# A minibinder against 5-carboxymethyl-2-hydroxymuconate Delta-isomerase

The target, the isomerase or a domain of it: MPHIVIEHSEDLPILPQVLVEKVHQAVFDSGLFELSTIKTRAIAYQHYELGEGKDGFIHIGASIMAGRTIEQKQMLSEQLLSCLRTYCRRSYSLSVNIYDMDADIYRKC

The starting binder, 71 residues long: GIPSFSPEELRRKEAERAKNLYYRKRARYLSGELTLEQRARRVERLIRIFSEGEGNAFLRERYAELVREAQ

The predicted pose of the binder on its target:
């Protein structure tokens, strides 16, 4: 049930689908989720502005069911950031954030 | 499950990606969305983000032509 949303600048040196697959695997490799429950997607931005010296960006927002410890969430965000570093030059702005989902609100079918 | 590509396949996909991004910038120039100078600047940025290889070499060759065209 974790929802992984990858937002990125359109000019990305790796094919976006390949990036999705690599991030999906990294989420599974964290040991926090069953593979079949992970939902990963990407969206490209044609229009954006970044700080000086940056040529592009990748940002991951990971929404996961509440109940993990801060340490588990930090480990996940650091692991995902490490994954992103392998595919982009230092000139990219890379970031990850983790959001808790409320089990009493979340619905799926 | 999860697809895995060989290093050779990834290099080919990167080269294809570089070419696709270049022609997208050209199309935006032809449609009037970009000036020639803006197109050149964006291609220069692509050269910085792509690793050494076929894709980067393609971009460098196209950039040299583009700069001459802009003069």
């Amino acid at each position: 049930m974790p929802h992984i949303v990858i937002e990125h600048s359109e000019d990305l040196p790796i094919l976006p689908q390949v990036l999705v697959e690599k991030v999906h695997q990294a989420v599974f490799d964290s040991g926090l989720f069953e593979l079949s429950t992970i939902k990963t997607r990407a969206i490209a931005y044609q229009h954006y502005e970044l700080g000086e010296g940056k040529d592009g960006f990748i940002h991951i927002g990971a929404s996961i069911m509440a109940g993990r410890t801060i340490e588990q969430k930090q480990m996940l965000s650091e692991q995902l950031l490490s994954c992103l570093r392998t595919y982009c030059r230092r000139s990219y702005s890379l970031s990850v954030n983790i959001y808790d989902m409320d089990a009493d609100i979340y619905r799926k079918c | 499950g999860i697809p895995s590509f060989s290093p050779e396949e990834l290099r080919r996909k990167e080269a294809e990606r570089a070419k696709n991004l270049y022609y997208r910038k050209r199309a935006r120039y032809l449609s009037g969305e970009l000036t020639l100078e803006q197109r050149a600047r964006r291609v220069e940025r692509l050269i910085r983000i792509f690793s050494e290889g076929e894709g980067n070499a393609f971009l460098r060759e196209r950039y040299a032509e583009l700069v001459r065209e802009a003069q």

The site centres on a target loop running from acidic Glu10 and Asp11 into hydrophobic Leu12, Pro13, Ile14 and Leu15, with Gln46, Asp55, Arg89 and Tyr92 nearby. The binder meets it with two helices, while its N-terminal tail reaches target Val18, His24, Gln25 and Leu35. Every structure and binding effect here, however plausible, is a prediction and not a measurement.

Each mutant is compared with the working design, the best one up to that point.

## Around target Pro13 and Leu15

I49W is predicted to be a much weaker binder than the starting design. Ile49, on binder helix 2, nestles among target Asp11, Pro13, Asp55 and Tyr92, whereas the tryptophan mutant finds no reliable placement. An indole is probably too bulky for this niche.

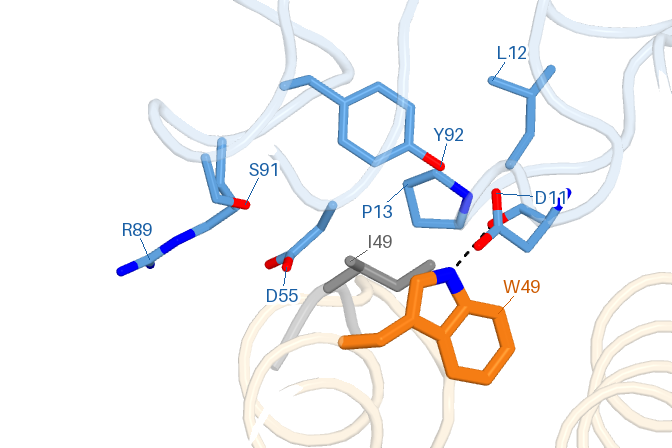
I49W near target Asp11, Pro13, Asp55 and Tyr92, with the old side chain gray, the new one orange and target residues blue. Here and below, any dashes link polar atoms that lie close in one sampled model; only those that persist from model to model count as bonds in the text.

For R17F, the computed strength of binding shrinks sharply. Arg17, on binder helix 1, hydrogen-bonds to the backbone of target Glu10 and Leu12 and lies against Leu15 and Pro16. Phenylalanine cannot make those bonds, and in this background the model cannot settle on a complex.

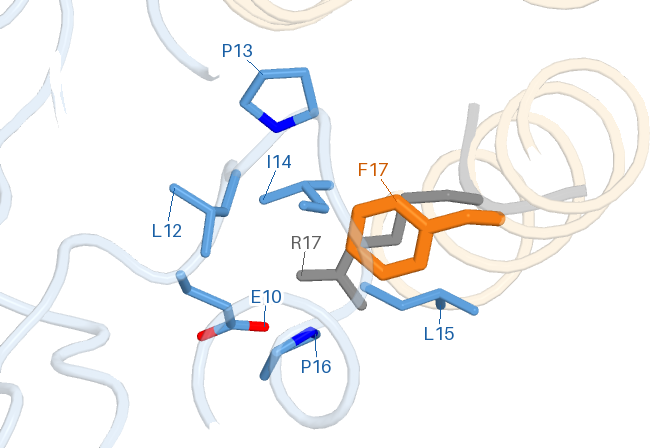
R17F laid onto the working design's pose, beside target Glu10, Leu12, Leu15 and Pro16.

## The acidic residues of the site

In silico, K25R/R28E/E52Q looks like a major downgrade. On binder helix 1, Lys25 forms a salt bridge with target Asp11 and Arg28 grazes Gln46; the binder's loop residue Glu52 has no lasting contact. The mutant's pose is uncertain. A new carboxylate near an acidic surface could be the trouble, but the three replacements cannot be separated.

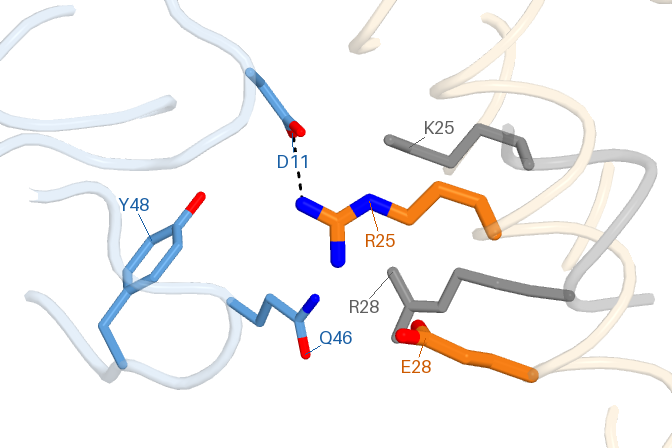
K25R and R28E with target Asp11, Gln46 and Tyr48.

For E33D/R48Y/F50R, the prediction is a large loss of affinity, with no dependable docking. Binder Glu33, in a loop, only brushes target Gln46, but Arg48 on helix 2 pairs with Asp55, and Phe50 just beyond it covers Pro13. Removing that charge while putting another against the proline plausibly spoils both contacts.

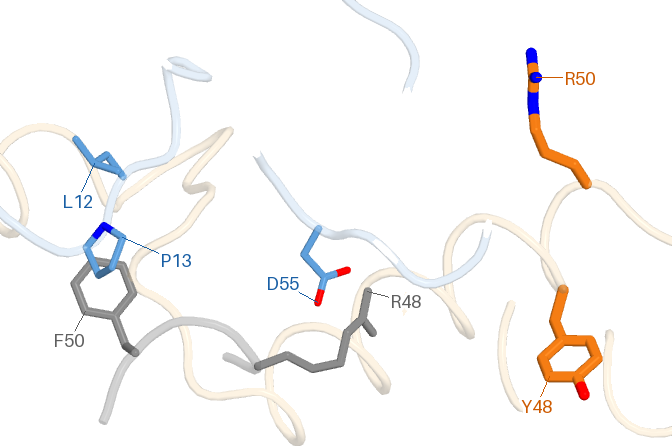
F50R and R48Y laid onto the working design's pose, near target Leu12, Pro13 and Asp55.

R17Y/K25M/E33D is expected to be a weaker binder. It gives up both the arginine that holds the target loop's backbone and the lysine that pairs with target Asp11, and shortens binder Glu33. No clear binding mode emerges to show which matters most.

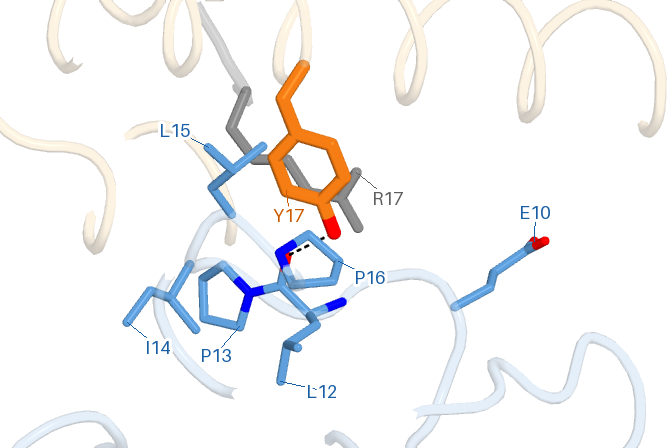
R17Y beside target Glu10, Leu12, Leu15 and Pro16.

With F5R/K25F/R45W, modelled binding falls steeply and the complex is ill defined. Phe5 in the binder's tail rests on target Val18, and Arg45 on helix 2 lies against Asp55. The mutant offers a charge to the valine and aromatic rings to Asp11 and Asp55, a likely mismatch in each place.

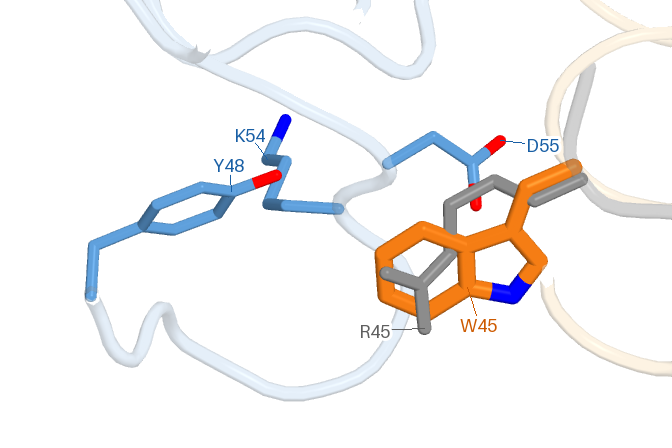
R45W laid onto the working design's pose, near target Tyr48, Lys54 and Asp55.

F5S/R24Y/E52L also computes as a severe downgrade, without a trustworthy pose. Serine offers target Val18 little surface, and tyrosine cannot reproduce the salt bridge from Arg24, on binder helix 1, to target Glu10. Either could contribute, while position 52 has no steady contact to lose.

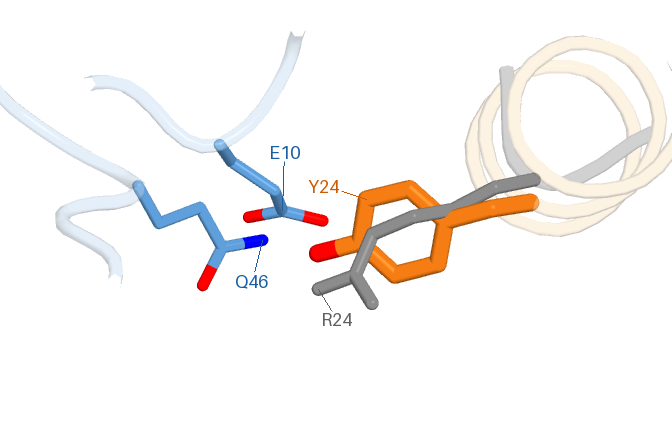
R24Y laid onto the working design's pose, near target Glu10 and Gln46.

## Helix 1 and its neighbours along the target loop

The predicted outcome of P3A/R17S/R48E is a large drop in affinity, and the binder's position becomes uncertain. Pro3 in its tail only skims target Glu21. More suspect are Ser17, probably too short to span the loop as arginine does, and Glu48, which would face target Asp55 with a like charge.

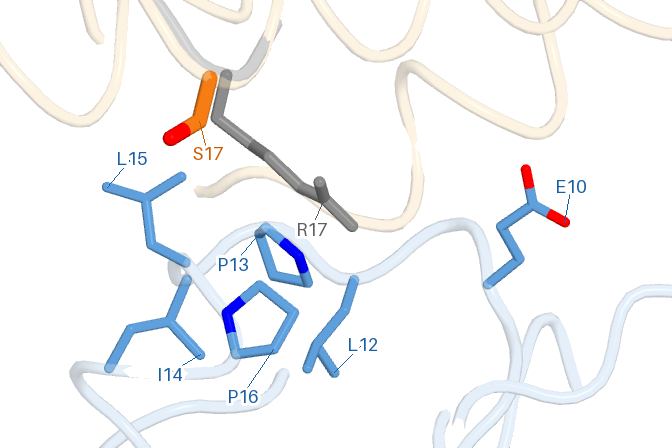
R17S laid onto the working design's pose, beside target Glu10, Leu12, Leu15 and Pro16.

R17I/L46M/R48K is modelled as a far weaker binder. Isoleucine forfeits the hydrogen bonds of binder Arg17, while the helix 2 replacements alter Leu46, against target Asp11, and Arg48, opposite Asp55. Those two look conservative, but with no credible complex we cannot assume they are harmless.

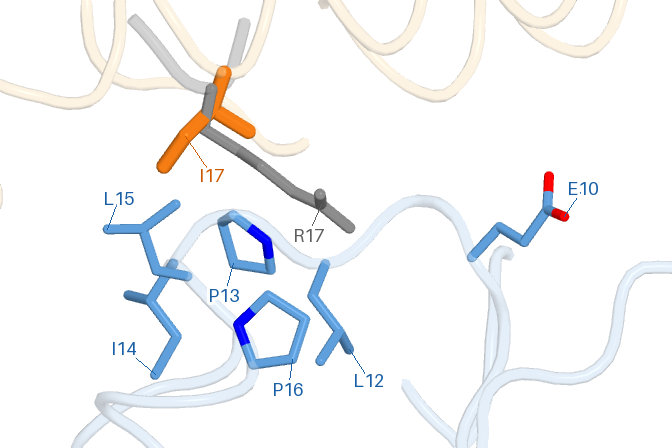
R17I beside target Glu10, Leu12, Leu15 and Pro16.

For L21R/K25N/S51E, predicted binding weakens. Binder Leu21 on helix 1 leans on target Asp11 alongside Lys25, and Ser51, after helix 2, just reaches Arg89. Both new charges look complementary to the target, yet the mutant does not dock convincingly. The lost leucine packing or lysine salt bridge may outweigh them.

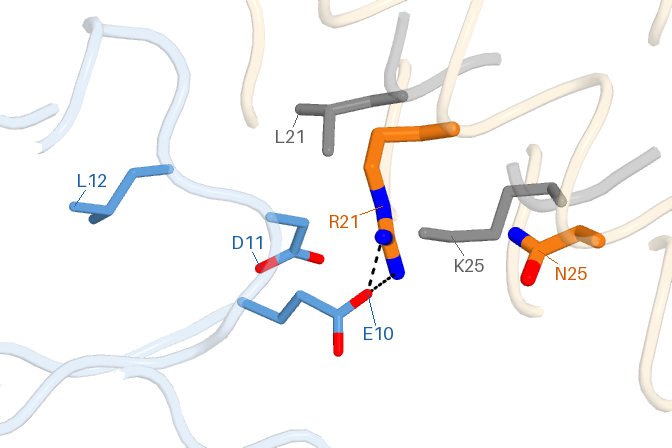
L21R and K25N with target Glu10, Asp11 and Leu12.

P3A/E14V/R17Y looks, in the calculation, like a substantial downgrade. Binder Pro3 and helix 1's Glu14 have only glancing contacts, with target Glu21 and Pro13 respectively, so the main contacts at stake are again those of Arg17. The mutant's placement is too doubtful to confirm a cause.

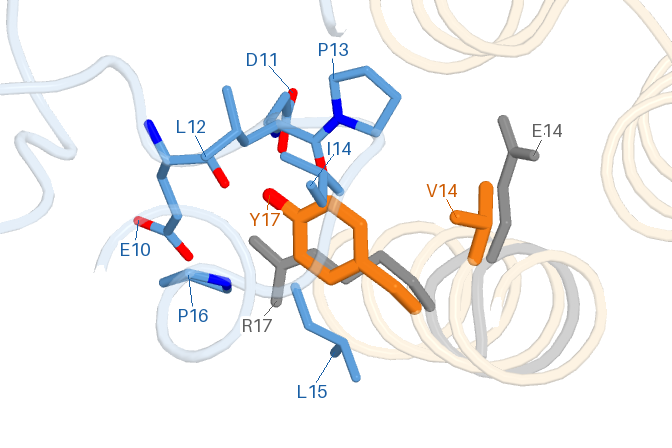
R17Y and E14V laid onto the working design's pose, along target Glu10 to Pro16.

## Between target Asp11 and Gln46

R28P brings a large predicted loss of affinity and leaves no well-defined pose. Binder Arg28 hardly meets target Gln46, so that contact explains little. Proline may distort helix 1, and it also removes a positive charge near the acidic loop.

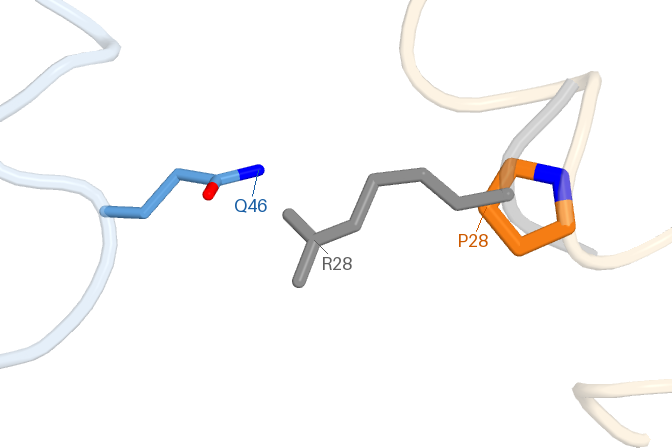
R28P near target Gln46.

P3V/K25Q/E33N is predicted to bind much more weakly, again in no definite orientation. Binder positions 3 and 33 are peripheral, leaving the salt bridge from Lys25 to target Asp11 as the clearest casualty. Glutamine could hydrogen-bond there in principle, and its effect is not isolated.

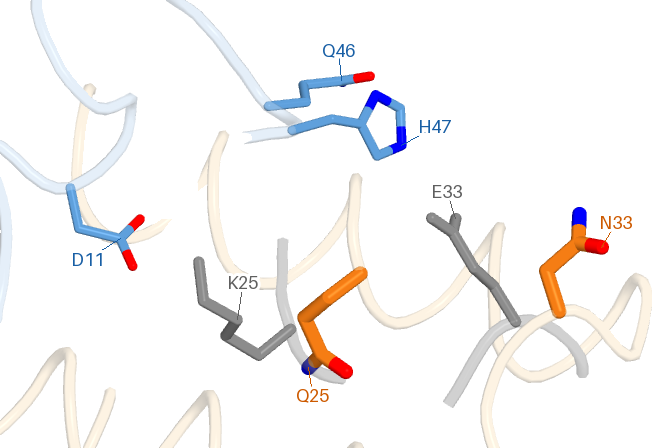
E33N and K25Q with target Asp11, Gln46 and His47.

For K25H, the computed strength of binding grows. The salt bridge to target Asp11 becomes a hydrogen bond from histidine. Elsewhere, binder Arg28 gains a salt bridge with target Glu10, and the backbone of binder Ile49 hydrogen-bonds to Arg89. A full positive charge at 25 thus seems dispensable, and the compact imidazole may let the binder seat better. This becomes the working design.

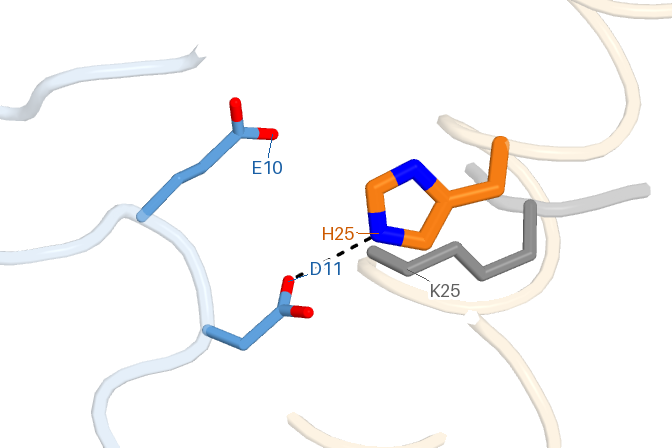
K25H with target Glu10 and Asp11.

## The flanks of the loop and the binder's tail

Modelled on that background, E14L/R24K/S51D looks like an upgrade and is carried forward. Where binder Glu14 only grazed target Pro13, leucine lies on Ile14 and Leu15, a natural hydrophobic match. Lys24 keeps the salt bridge to target Glu10, and Asp51 forms one with Arg89, where serine had no steady partner. Binder Phe5 picks up target Leu15 and Ile49 picks up Leu12, while Leu21 loses its packing on Asp11 and Arg48 its packing on Asp55. The credit belongs to the three replacements together.

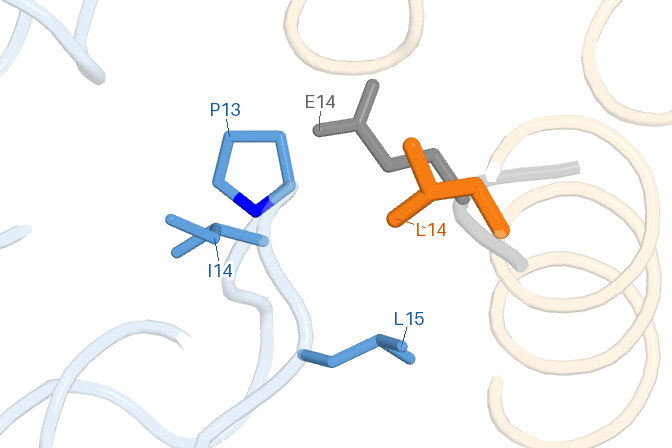
E14L with target Pro13, Ile14 and Leu15.

For K13Y/L46M/R48K, the prediction is a heavy loss of affinity, with no secure pose. Lys13 on binder helix 1 lies against target Leu15, Leu46 against Asp11, and Arg48 pairs with Asp55. L46M and R48K have now appeared together in two unfavorable mutants, which casts suspicion on them without clearing the tyrosine.

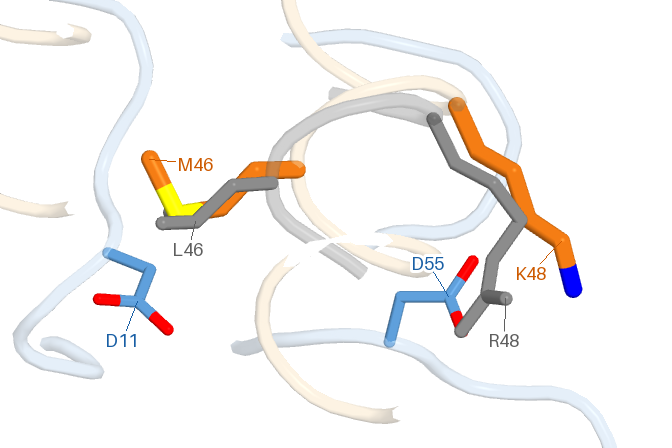
R48K and L46M with target Asp11 and Asp55.

P3A/R17F/R39L is predicted to be a far stronger binder and becomes the working design. Phe17 trades arginine's backbone hydrogen bonds for hydrophobic contact with target Leu12, Leu15 and Pro16. Binder Ala3, which unlike proline has an amide hydrogen, makes a backbone hydrogen bond to target Glu21, as does Ile2, which now also rests on Val18. Binder Leu21 regains target Asp11, while Phe5 leaves Leu15 and Val18, and Leu14 leaves Leu15. Position 39, on helix 2, has no steady contact before or after.

R17F alone was strongly unfavorable in the starting design, and P3A appeared in two unfavorable mutants, so context evidently matters. Perhaps the contacts acquired since then hold the binder well enough for the ring to pay off, but no mutant tests that directly.

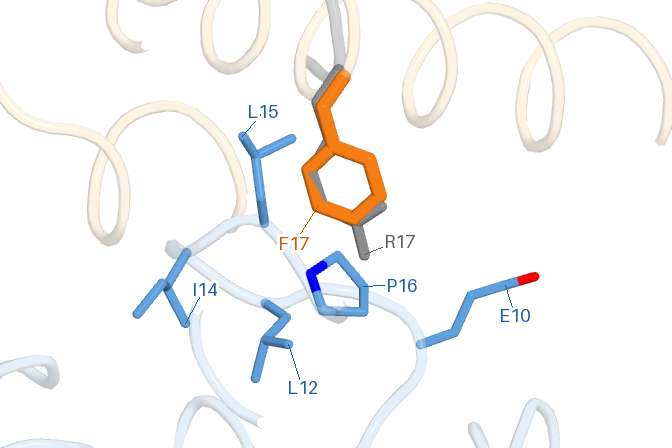
R17F with target Glu10, Leu12, Ile14, Leu15 and Pro16.

## What the target asks of a binder

The best design overall carries P3A/E14L/R17F/R24K/K25H/R39L/S51D and is predicted to bind far better than the start, with a confidently modelled interface.

Its sequence: GIASFSPEELRRKLAEFAKNLYYKHRARYLSGELTLEQLARRVERLIRIFDEGEGNAFLRERYAELVREAQ

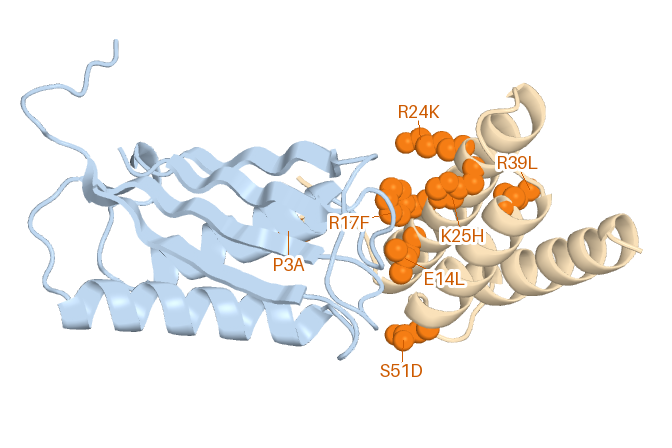
The whole final complex, target pale blue and binder pale orange, with side chains that differ from the start as orange spheres.

The predictions favor hydrophobic cover for target Leu12 through Pro16, supplied by binder Leu14, Phe17, Ile49, Phe50 and probably the aliphatic stem of Lys13. Position 49 seems to need a compact side chain, and phenylalanine at 17 is favored only in the company of other replacements.

Around that patch they favor complementary polar groups. Binder Arg28 pairs with target Glu10, taking a role that Lys24 no longer shows in the final model, and joins Glu33 in hydrogen-bonding to Gln46. Target Asp11 receives a hydrogen bond from binder His25 and a salt bridge from Arg45, with Leu21 and Leu46 packed alongside. Binder Arg48 pairs with target Asp55, and Asp51 with Arg89. In the tail, the backbone at positions 2 and 3 should be free to bond to target Glu21.

The clearest things to avoid are tryptophan at binder position 49 and proline at 28. Less certainly, since the evidence comes from combined replacements, the predictions disfavor acids at 28 or 48, a charge at 50, and swapping out the arginines that face target Asp55.